# Mutations in a nanobody designed against Brachyspira bacteriohemerythrin

The target is a bacteriohemerythrin from Brachyspira, and the sequence used may cover only one domain of the protein. The binding site is a mostly helical surface with a few adjoining loop residues. The binder is a nanobody (VHH) of 118 residues.

Target sequence: MDWSESYNTNNEHIDEQHKKLLNFINDIYSAIYEEDEDRVKNVFNMTLDYTKYHFADEEKLQKENADRYKKIKEHFEQHRSFENLVSKKISELNTSNNWKNTALDMANILSKWLIQHIGVWDKEFVKIAGI

Starting nanobody: EVQLVESGGGLVQAGGSLRLSCAASGSISSNSIMRWYRQAPGKQRELVASIIGDIYKKYVDSVKGRFTISRDNAENTLYLQMNSLKPEDTAVYYCWDEDLYTGSKKYWGQGTQVTVSS

Residues are numbered sequentially along each chain, not by an antibody scheme. All structures and outcomes here are computed, with effects on binding inferred from scored models of the complex and none measured.

In the starting model, the nanobody's CDR1 hydrogen-bonds to target N101 and N108. CDR2 lies against target M1, Y29, S30, Y33 and L104 and forms a salt bridge with K112, while CDR3 meets target N98, K100, N101 and L104. Each trial mutates the reference, meaning the best design so far, and is compared with it.

## Trial 1. I to L at position 55

Changing I to L at position 55, in CDR2, leaves the score essentially unchanged. Both side chains rest against target M1, while binder I52 loses its contact with target L104. Moving the branch of a hydrophobic side chain gains no new partner here, and the starting design remains the reference.

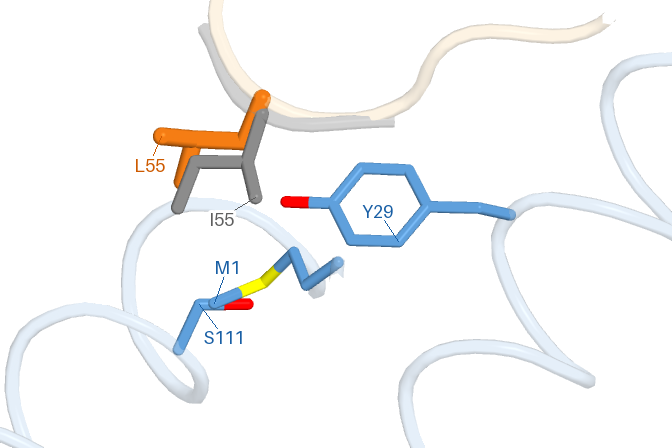
The I to L mutation at position 55 beside target M1, Y29 and S111, with the old side chain gray, the new one orange and target residues blue. Each close-up shows one of several predicted models, with close polar atoms joined by dashes; the description keeps to bonds found in a majority of the models.

## Trial 2. I to V at position 52

The mutation of I to V at position 52, in CDR2, is superior by the score. Valine touches the same target residues as isoleucine: Y29, Y33 and L104. The contacts therefore do not explain the gain, though a side chain shorter by one carbon may fit this hydrophobic patch more easily. V52 is carried into the new reference.

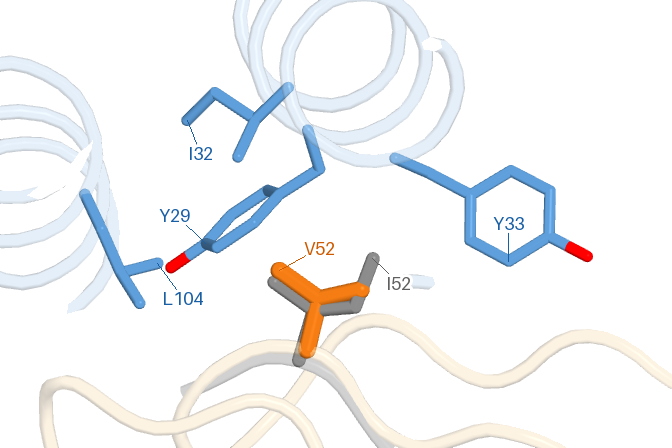
The I to V mutation at position 52, with target Y29, I32, Y33 and L104.

## Trial 3. V to W at position 52

Replacing V with W at position 52 is expected to hurt severely. Valine sits against target Y29, Y33 and L104, whereas the tryptophan variant cannot be placed reliably on the target. The indole ring is probably too large for this space, despite being hydrophobic. The reference keeps valine.

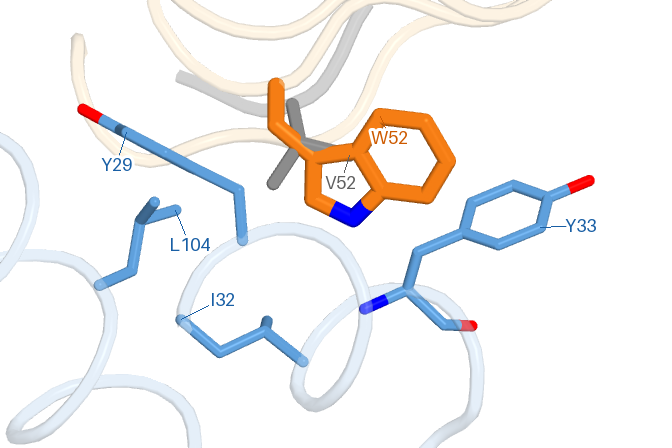
The V to W mutation at position 52, laid onto the earlier design's pose, with target Y29, I32, Y33 and L104.

## Trial 4. Y to M at position 101

The variant with Y to M at position 101, in CDR3, is inferior by the score. The tyrosine only grazes target N98 and N101. Methionine packs against N101, and its backbone hydrogen-bonds to N98, but binder N31 loses its hydrogen bond to the backbone of target N101. More local contact does not yield a better design, and the mutation is dropped.

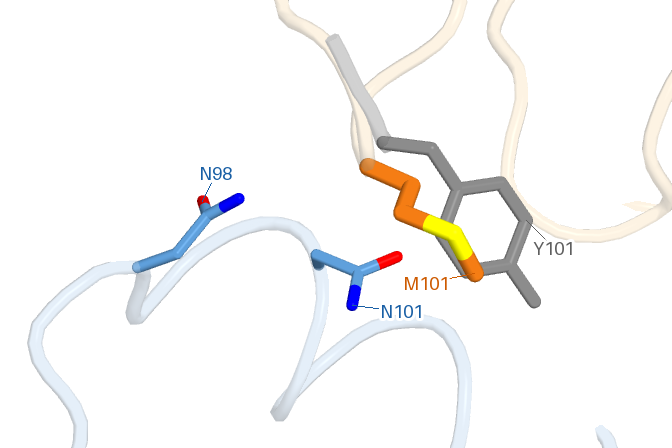
The Y to M mutation at position 101, with target N98 and N101.

## Trial 5. I to F at position 55

Changing I to F at position 55 is expected to help. Isoleucine reaches only target M1. Phenylalanine packs against M1, Y29, S111 and K112, and its backbone hydrogen-bonds to that of M1. Next door, the backbone of binder D54 gains a hydrogen bond to target N108, and the salt bridge from D54 to K112, seen in the starting model, returns. Binder V52 loses touch with target L104.

The broad ring may help seat CDR2, although it is unclear which of these changes matters. F55 joins V52 in the reference.

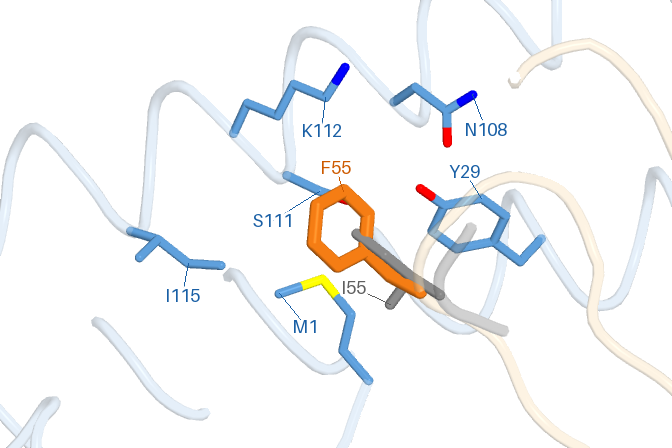
The I to F mutation at position 55, with target M1, Y29, N108, S111, K112 and I115.

## Trial 6. Y to D at position 56

With Y to D at position 56, in CDR2, the design is far inferior by the score. The tyrosine lies across target N26, Y29 and S30, and with aspartate the prediction finds no dependable binding arrangement. A short, charged side chain presumably cannot replace the ring's packing surface and is costly to shield from water. Tyrosine stays.

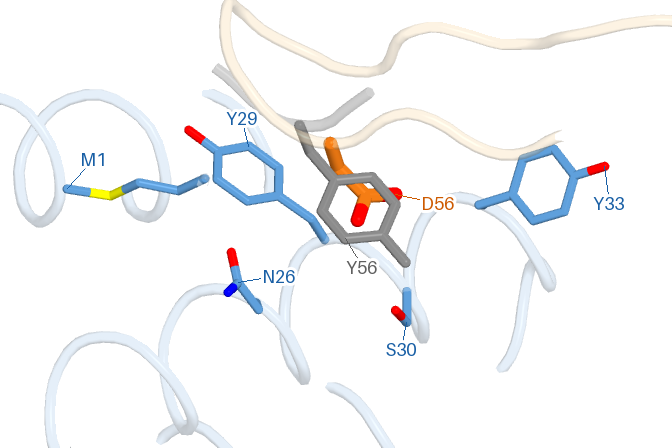
The Y to D mutation at position 56, with target M1, N26, Y29, S30 and Y33.

## Trial 7. Y to N at position 56

The mutation of Y to N at position 56 is expected to hurt greatly. Asparagine hydrogen-bonds to target N26 and still touches Y29, but no longer packs against N26 or S30. Binder N31 also loses its bond to the target N101 backbone. Since neutral asparagine fares badly as well as aspartate, loss of the large aromatic surface is a likelier common cause than charge. The reference is unchanged.

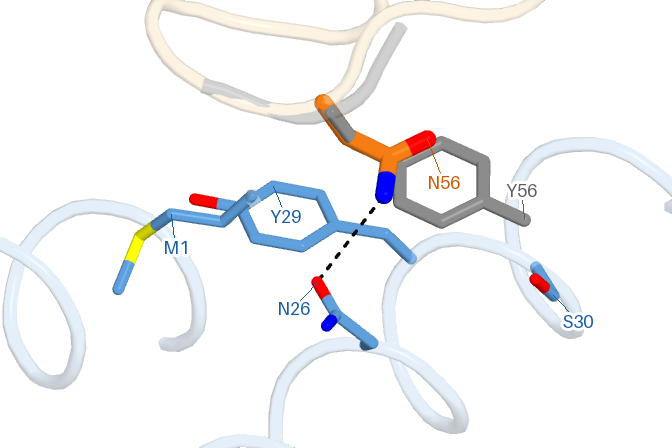
The Y to N mutation at position 56, with target M1, N26, Y29 and S30.

## Trial 8. Y to I at position 101

Substituting Y to I at position 101 gives a design that is inferior by the score. Like tyrosine, isoleucine makes only marginal contact with target N98 and N101, and the bond from binder N31 to the target N101 backbone disappears. As with methionine, an aliphatic chain seems to offer little beside these polar residues, though the contacts give no firm explanation. The mutation is not kept.

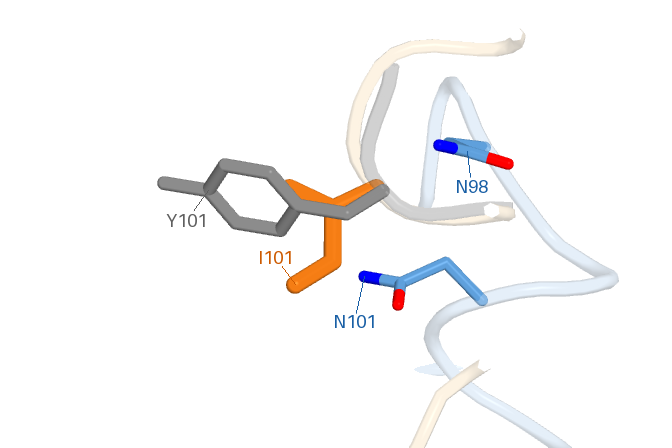
The Y to I mutation at position 101, with target N98 and N101.

## Trial 9. G to A at position 53

Changing G to A at position 53, in CDR2, is expected to hurt substantially. Both residues just brush target L104 and N108, but their surroundings differ. The backbones of binder S30 and D54 lose their hydrogen bonds to target N108, and the salt bridge from D54 to target K112 breaks. New contacts from binder N31 to target L104 and N108, and from binder V52 to L104, do not compensate.

The added methyl group may shift the loop, or the turn may need a backbone conformation that suits glycine. G53 is retained.

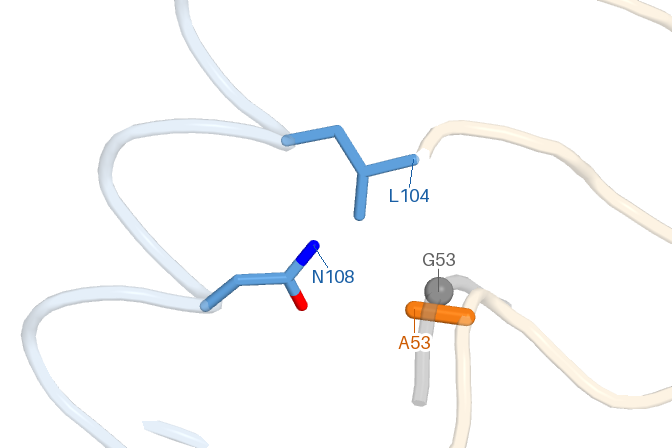
The G to A mutation at position 53, with target L104 and N108.

## Trial 10. K to R at position 58

The mutation of K to R at position 58, in CDR2, is about neutral by the score. Either long, positive side chain packs against target Y33. Binder S50 gains a hydrogen bond to Y33, while binder N31 loses its bond to the target N101 backbone. The basic residues appear interchangeable here, and the reference keeps lysine.

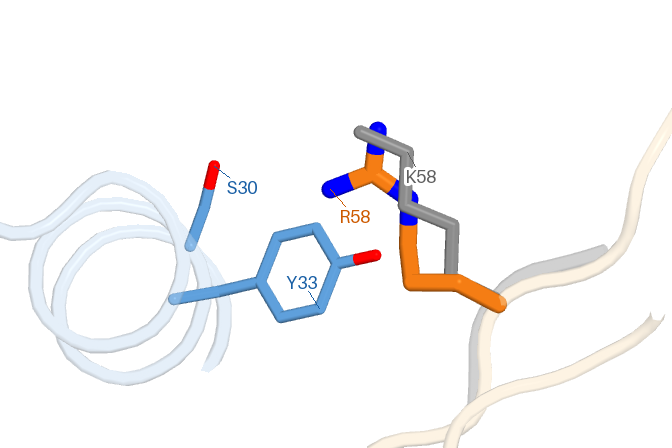
The K to R mutation at position 58, with target S30 and Y33.

## Trial 11. S to A at position 104

Replacing S with A at position 104, in CDR3, is expected neither to help nor to hurt. Serine is at the fringe of the interface near target K100, and alanine has no consistent target partner, so the hydroxyl seems to contribute little. The bond from binder N31 to the target N101 backbone is lost again, here with no evident cost. The reference stands.

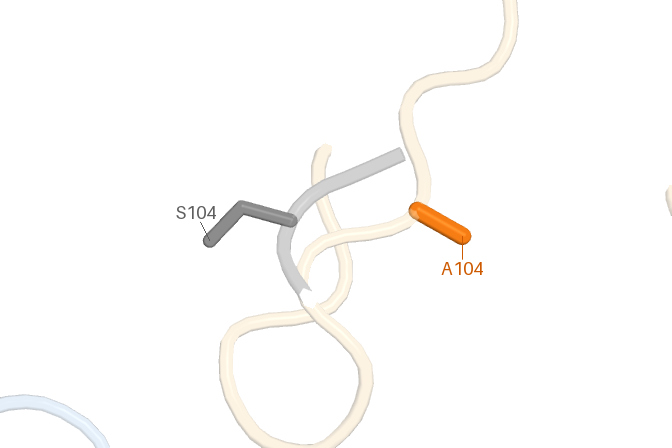
The S to A mutation at position 104, with the old binder laid onto the new pose and no target residue close enough to be drawn.

## Trial 12. V to E at position 52

The variant with V to E at position 52 is far inferior by the score. In the reference, valine packs against target Y29 and Y33; with glutamate, no credible complex emerges. A longer side chain bearing a carboxylate is probably a poor match for this tight, aromatic patch. Valine remains.

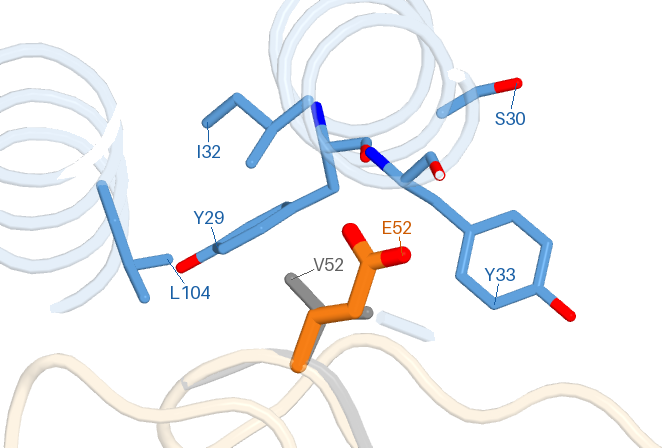
The V to E mutation at position 52, laid onto the earlier design's pose, with target Y29, S30, I32, Y33 and L104.

## Trial 13. Y to P at position 101

Changing Y to P at position 101 is expected to help. Proline packs against target N101, where tyrosine only skims N98 and N101. Methionine also packed there and fared worse, so that contact is not a sufficient explanation. Proline's ring may instead restrain CDR3 in a suitable shape.

Binder N31 loses its bond to the target N101 backbone here too, which makes that loss a poor explanation for the methionine and isoleucine results. P101 enters the reference alongside V52 and F55.

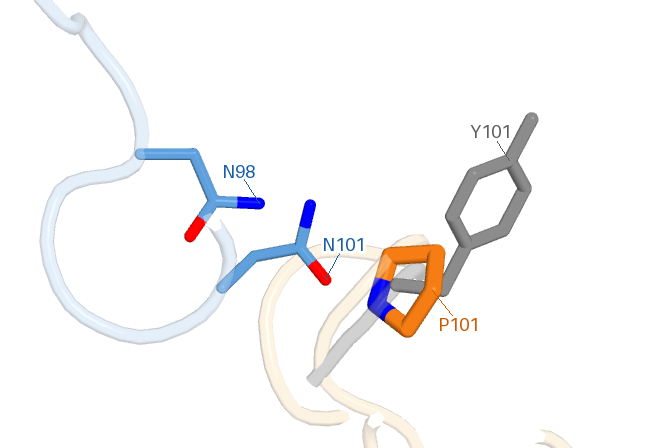
The Y to P mutation at position 101, with target N98 and N101.

## Trial 14. G to L at position 53

With G to L at position 53, the design is much inferior by the score. Glycine lies at the edge of contact with target L104 and N108, and the leucine variant has no trustworthy modelled position on the target. Together with the alanine result, this suggests that the loop has no room for a side chain here or depends on glycine's backbone freedom. Glycine stays.

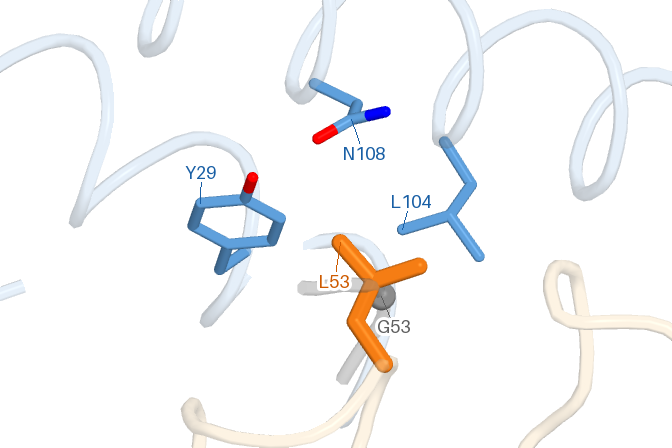
The G to L mutation at position 53, with target Y29, L104 and N108.

## Trial 15. S to N at position 32

The mutation of S to N at position 32, in CDR1, makes little difference to the score. Each side chain has only glancing contact with target L104. Binder N31 regains its bond to the target N101 backbone and packs against L104, with no clear benefit. This peripheral position seems to accept either small polar residue, and the reference keeps serine.

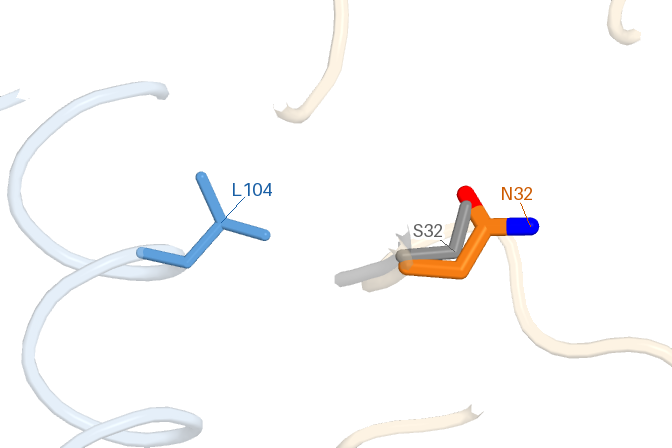
The S to N mutation at position 32, with target L104.

## Trial 16. N to K at position 31

Replacing N with K at position 31, in CDR1, is expected to hurt. Asparagine hydrogen-bonds to target N101 and packs against D105. Lysine keeps that packing and forms a salt bridge with D105, but gives up the hydrogen bond, and binder Y56 loses contact with target N26. The charge pair, on a long and flexible side chain, apparently does not repay these losses. N31 is retained.

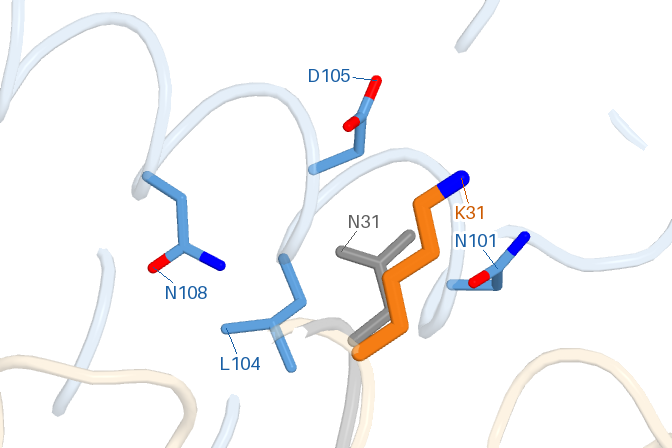
The N to K mutation at position 31, with target N101, L104, D105 and N108.

## Trial 17. F to V at position 55

Changing F to V at position 55 leaves the design roughly level by the score. Valine still packs against target M1 and Y29, but lacks the contacts with S111 and K112 and the backbone bond to M1. The backbone of binder D54 also loses its bond to target N108.

These interactions thus appear dispensable in this background, which cautions against crediting them for the gain in trial 5. Both F and V reach target Y29, whereas I and L did not, but its importance remains an inference. The reference keeps F55.

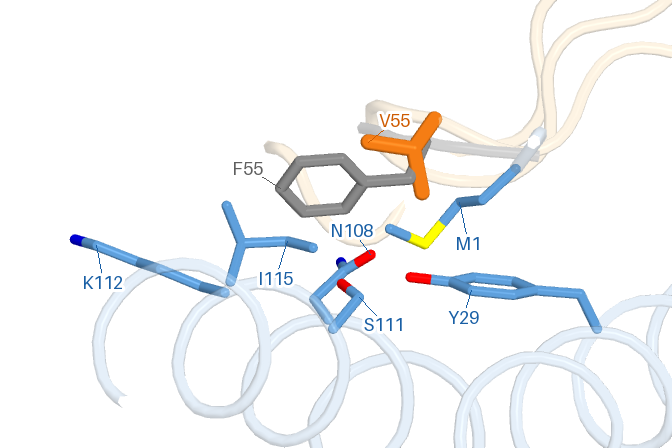
The F to V mutation at position 55, with target M1, Y29, N108, S111, K112 and I115.

## The final design

The best design is the reference from trial 13, carrying I to V at position 52, I to F at position 55 and Y to P at position 101. It is far superior to the start by the score, and its interface is predicted with confidence.

Final nanobody: EVQLVESGGGLVQAGGSLRLSCAASGSISSNSIMRWYRQAPGKQRELVASIVGDFYKKYVDSVKGRFTISRDNAENTLYLQMNSLKPEDTAVYYCWDEDLPTGSKKYWGQGTQVTVSS

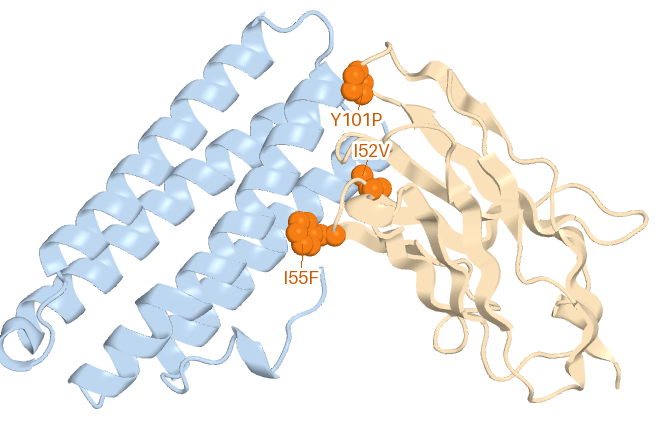
The whole final complex, with the target pale blue, the binder pale orange and the side chains that differ from the start as orange spheres.

## What the predictions favor at this site

CDR2 carries the most sensitive positions tested, around target Y29 and Y33. The predictions favor a small hydrophobic residue at binder position 52, glycine at 53 and tyrosine at 56. Position 55 is more permissive: phenylalanine is preferred to isoleucine, and valine does about as well as phenylalanine in the final background. Position 58 accepts lysine or arginine against target Y33.

Polar contacts surround this patch. Binder N31, which bonds to target N101, is preferred to lysine, and proline is the best residue tried at binder position 101. Binder S30 and D54 engage target N108, and D54 pairs with target K112. Binder E98 pairs with target K100, though it also lies near the like-charged E35, and binder L100 contacts target N98, K100, N101 and L104. None of these last binder residues was mutated, so their contributions are untested.

The predictions disfavor bulk or negative charge at binder position 52, adding a side chain at 53, short polar replacements at 56, and methionine or isoleucine at 101. They favor preserving the close fit and shape of the loops over adding a hydrogen bond or salt bridge at the expense of existing contacts.